Client: Which surface of the target does this minibinder cover? The target is an ABC transporter from Lachnospiraceae, possibly just one domain of it.

Target: MIQLEHIKKTYGESVIFRDFSLEIQDGEWIELCGNSGVGKTTLLQMMMGFVCQDQGRILGVPKKISAVFQENRLFETFSVRKNLWLASPKESEKKRLEILKAMELFTYADQNVETLSGGQRRRVAIAMMLARNADLYVLDEAFQGLDDEIKEKVMQTVKESLTGKTAIFVTHSESERVFFGGRKVELLLTGNT

Starting binder: MRYITEKERKDIKKLYQEMLEKYLKLGYSEDDIFALLIEVLKEKYSESEEPPSPDEPVYMIDV

Consultant: The binder's two helices cover the target's loop around Phe75 and Phe78 and the helix bearing Lys82 and Trp85. Its strands and loops reach across to target Phe50, Phe69 and Arg132. All structures and outcomes here come from computational prediction, with nothing measured experimentally. Each mutant is compared with the template, the best design so far.

Client: What does Y16M+P52V+M60T do to the starting binder?

Consultant: Predicted affinity decreases sharply. In the template, binder Tyr16 rests on target Phe78 and Lys82, Pro52 on Phe50, and Met60 on Ser66, Ala67, Phe69 and Arg132. The mutant cannot be placed reliably, and no single substitution can be blamed.

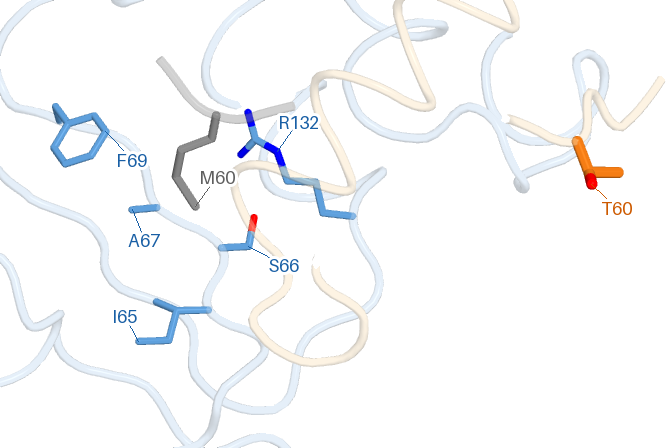
M60T overlaid on the template's pose near target Ala67, Phe69 and Arg132, with the old side chain gray, the new one orange and target residues blue. The close-ups each come from a single predicted structure, whose polar contacts are dashed; the description keeps to bonds found in a majority of the models.

Client: What about K13Y, in the first helix?

Consultant: It is predicted to bind more tightly and becomes the template. Lys13 forms a salt bridge with target Glu76 and touches Phe78. Tyrosine lies against both Phe75 and Phe78 and hydrogen-bonds to the Glu76 backbone, which apparently suits this aromatic loop better than the charge pair does.

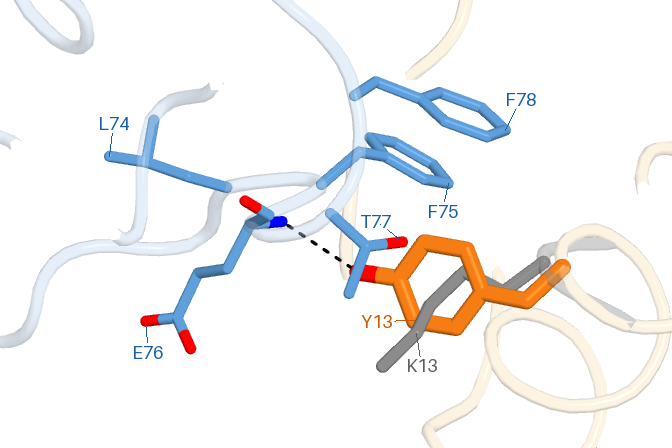
K13Y beside target Phe75, Glu76 and Phe78.

Client: And K25P+P57K?

Consultant: The modelled interaction gets stronger, so both substitutions carry forward. Position 25, in the first helix, makes no lasting target contact either way, while loop residue 57 leans on target Arg73 as proline or lysine. These contacts don't explain the gain.

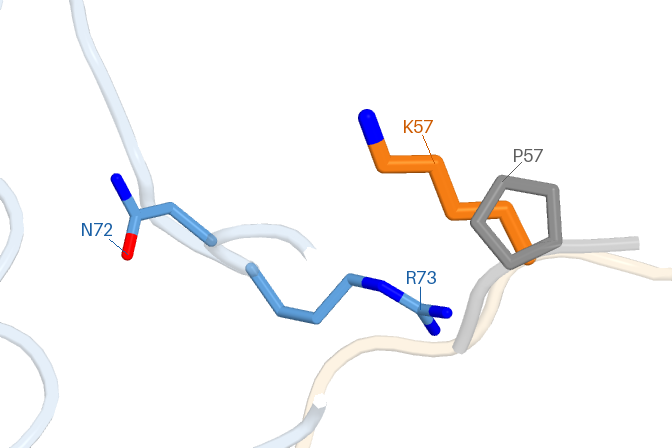
P57K beside target Asn72 and Arg73.

Client: How does Y3T+P54D+I61F fare?

Consultant: It is predicted to bind far more weakly. The template's strand residues Tyr3 and Ile61 cover target Met48 and Phe50, and Phe75 and Leu86, respectively. Its loop residue Pro54 touches target Val51 and makes a backbone hydrogen bond to Gln45. Altering size or polarity at these greasy spots may spoil the fit, but the mutant has no dependable pose to inspect.

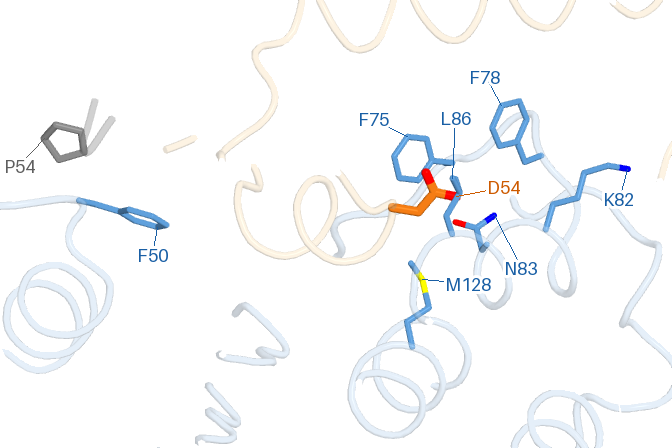
P54D overlaid on the template's pose, with target Phe50, Phe75 and Leu86 among the residues drawn.

Client: What happens with Y13K?

Consultant: Predicted affinity decreases greatly, so Tyr13 stays. The restored lysine touches only target Thr77, giving up Phe75, Phe78 and the hydrogen bond to the Glu76 backbone. Binder Arg9 also loses its bond to the backbone of target Leu74. This supports the idea that position 13 needs to engage the loop closely.

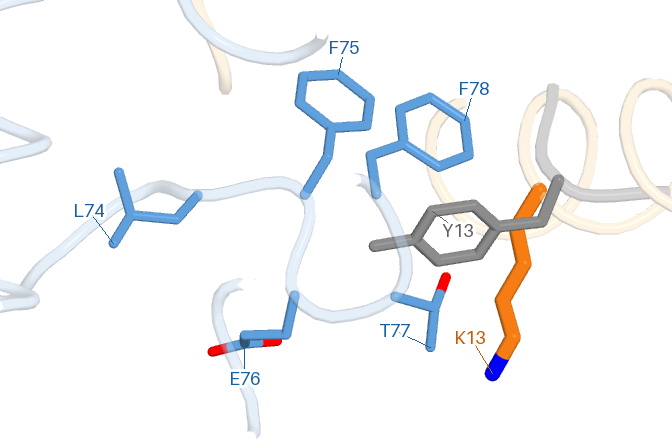
Y13K beside target Phe75, Glu76, Thr77 and Phe78.

Client: And Y3L+E30D?

Consultant: Predicted affinity is about the same, and the template stands. Leu3 keeps target Phe50 but not Met48, while the shorter Asp30, in the second helix, preserves the salt bridge to target Lys82. Binder Met1 and Tyr16 lose contact with target Arg132 and Lys82, respectively, at no evident net cost.

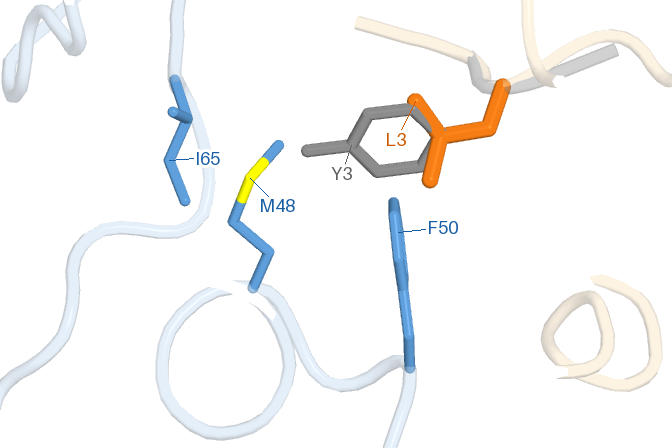
Y3L beside target Met48, Phe50 and Ile65.

Client: What comes of I12V+Y13F+E30Q?

Consultant: The modelled interaction gets much weaker, with no trustworthy placement. Valine shortens a side chain resting on target Phe78, phenylalanine lacks the hydroxyl with which Tyr13 can bond to the Glu76 backbone, and glutamine removes the charge paired with Lys82. Any of these could contribute.

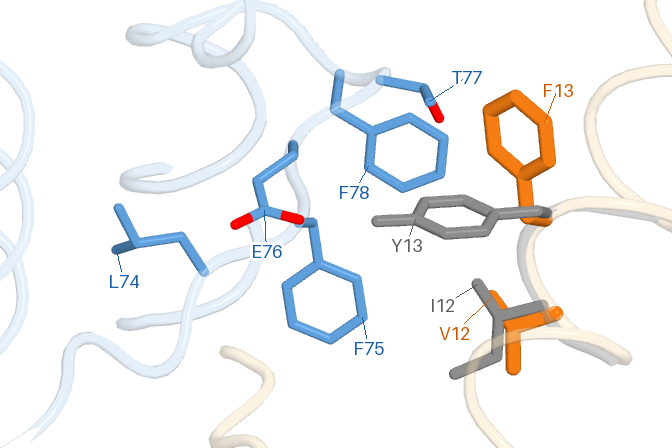
Y13F+I12V overlaid on the template's pose near target Phe75, Glu76 and Phe78.

Client: How about F34N+K57Q?

Consultant: This pair is predicted to weaken binding severely, leaving the pose uncertain. Binder Phe34, in the second helix, nestles among target Phe78, Lys82, Trp85 and Leu86, whereas Lys57 touches only Arg73. A small polar asparagine in that largely hydrophobic hollow is the likelier cause, though it is never tested alone.

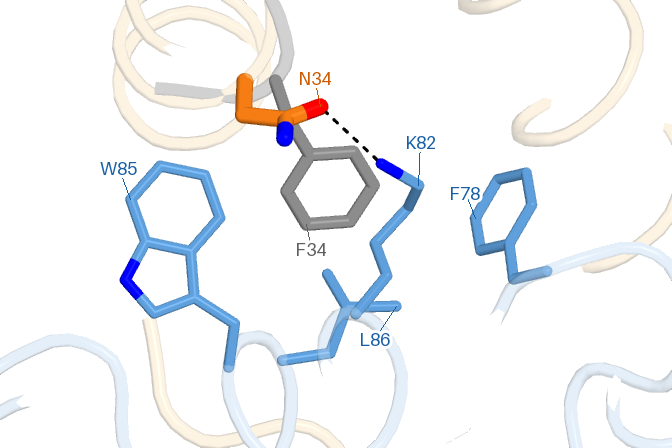
F34N beside target Phe78, Lys82, Trp85 and Leu86.

Client: What does M1F+I12P+D31S do?

Consultant: Predicted affinity decreases steeply, and no clear pose emerges. In the template, Met1 touches target Arg132 and Ile12 touches Phe78, while Asp31 pairs with Arg81 and rests on Trp85, despite the like-charged Glu93 nearby. Proline may distort the first helix and serine cannot keep the salt bridge, but their effects can't be separated.

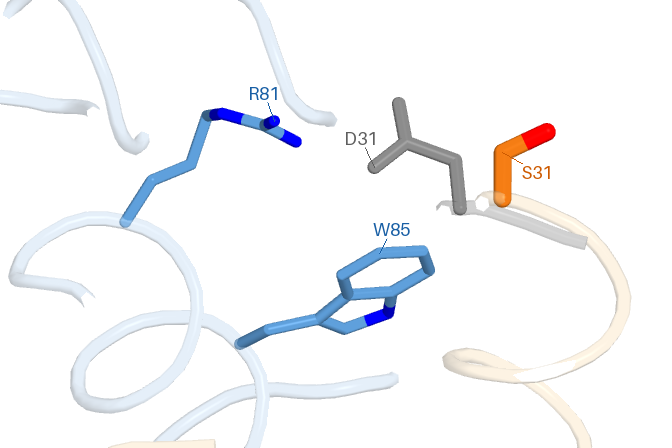
D31S overlaid on the template's pose near target Arg81 and Trp85.

Client: And E30D+M60R?

Consultant: It is predicted to bind much more weakly and has no reliable placement. Alongside Y3L, E30D keeps the bridge to target Lys82 and is tolerated, so suspicion falls on M60R. Replacing the second strand's methionine with arginine would put a bulky positive group beside target Arg132, plausibly causing repulsion or crowding.

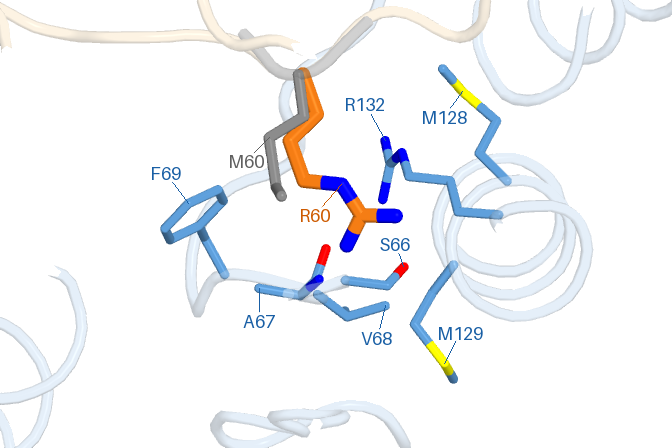
M60R overlaid on the template's pose near target Ala67, Phe69 and Arg132.

Client: What about A35E, in the second helix?

Consultant: The modelled interaction is essentially unchanged, and Ala35 stays. Both side chains lie against target Trp85, which suggests room here for a longer, charged residue, without any benefit.

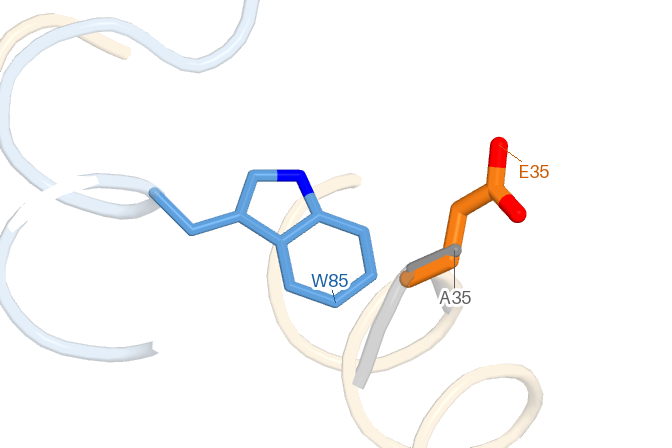
A35E beside target Trp85.

Client: How does Y13E+D32K+M60Q come out?

Consultant: Predicted affinity increases, making this the template. Glu13 keeps tyrosine's contacts with the target loop and adds hydrogen bonds to Thr77 and its backbone. Gln60 trades methionine's packing on target Ser66, Ala67 and Phe69 for hydrogen bonds to the Ile65 and Ala67 backbone, while still touching and bonding to Arg132. Binder position 32 has no persistent contact either way.

Elsewhere, binder Ile12 gains target Phe75 and Leu37 gains Phe78, while Arg9 loses its Leu74 bond and Tyr59 leaves Phe75. The new hydrogen bonds may drive the gain, but no substitution can be credited alone.

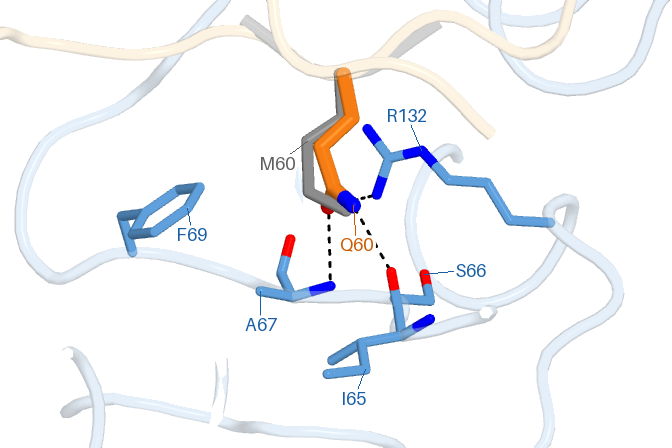
M60Q beside target Ile65, Ala67 and Arg132.

Client: What is the effect of R9I, in the first helix?

Consultant: It is predicted to weaken binding greatly. Arginine and isoleucine both touch target Phe75, so the local contacts don't explain it. Farther away, binder Asp31 loses its salt bridge to target Arg81, and Gln60 gains a backbone hydrogen bond to Arg132, perhaps reflecting a subtle shift.

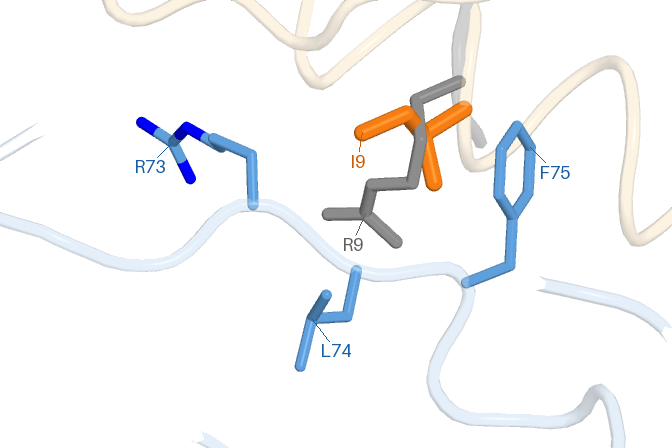
R9I beside target Arg73, Leu74 and Phe75.

Client: And I12W+Y16F?

Consultant: The modelled interaction gets weaker. Trp12 keeps target Phe75 but loses Phe78, while Phe16 matches tyrosine's contacts with Phe78 and Lys82. Binder Glu13 loses its bond to the target's Thr77 backbone, and Asp31 loses Arg81 and Trp85, although binder Glu30, Gln60 and Val63 gain contacts. The bulky tryptophan may nudge the helices aside, but Y16F could share the blame.

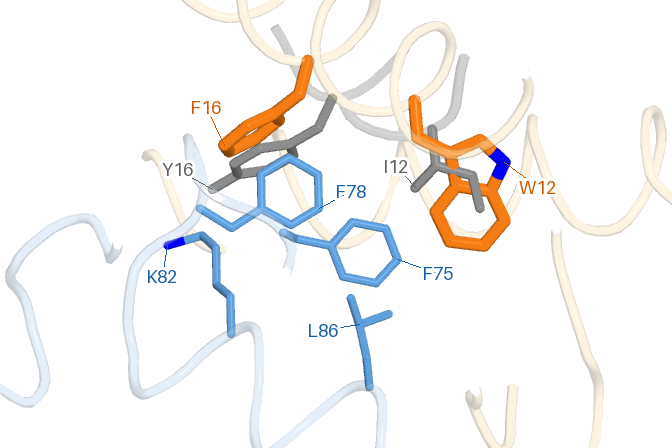
I12W+Y16F beside target Phe75, Phe78 and Lys82.

Client: What about I4Q, in the first strand?

Consultant: It is predicted to bind far more weakly. Ile4 sits against target Phe75, whereas glutamine only grazes the ring, and the binder adopts a different pose. That hydrophobic contact probably helps hold the binder in position.

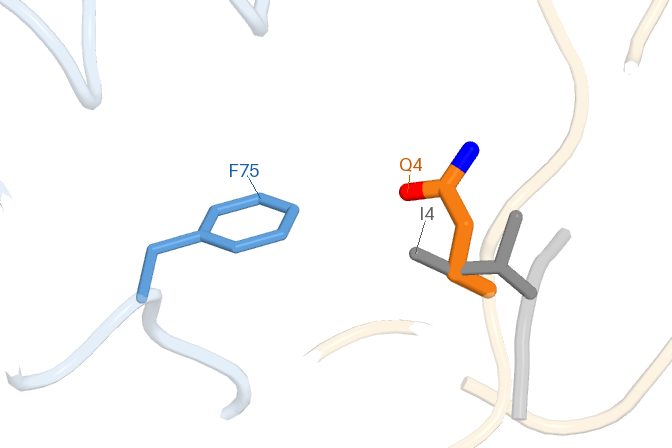
I4Q beside target Phe75.

Client: Which design is best overall?

Consultant: The one carrying K13E+K25P+D32K+P57K+M60Q, which is predicted to bind far more tightly than the start: MRYITEKERKDIEKLYQEMLEKYLPLGYSEDKIFALLIEVLKEKYSESEEPPSPDEKVYQIDV

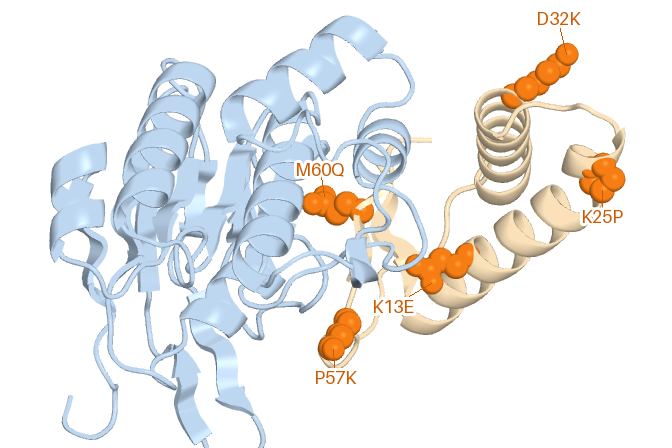
The whole final complex, with the target pale blue, the binder pale orange and side chains that differ from the start as orange spheres.

Client: So what does this target want from a binder?

Consultant: The predictions favor hydrophobic cover for target Phe75, Phe78 and Trp85, supplied by binder Ile4 and, judging from combined substitutions, Ile12 and Phe34. They favor arginine over isoleucine at binder position 9. At 13, they prefer glutamate or tyrosine, which both pack against the target loop and hydrogen-bond to it.

The better designs also keep acidic residues at 30 and 31, facing target Lys82 and Arg81, a tyrosine at 3 over target Phe50, where leucine seems acceptable too, and an uncharged, flexible glutamine or methionine at 60, beside target Arg132.

The predictions argue most directly against Gln4, Ile9 and Lys13 in the binder. With less certainty, they discourage proline or tryptophan at 12, a small polar residue at 34, and threonine or arginine at 60.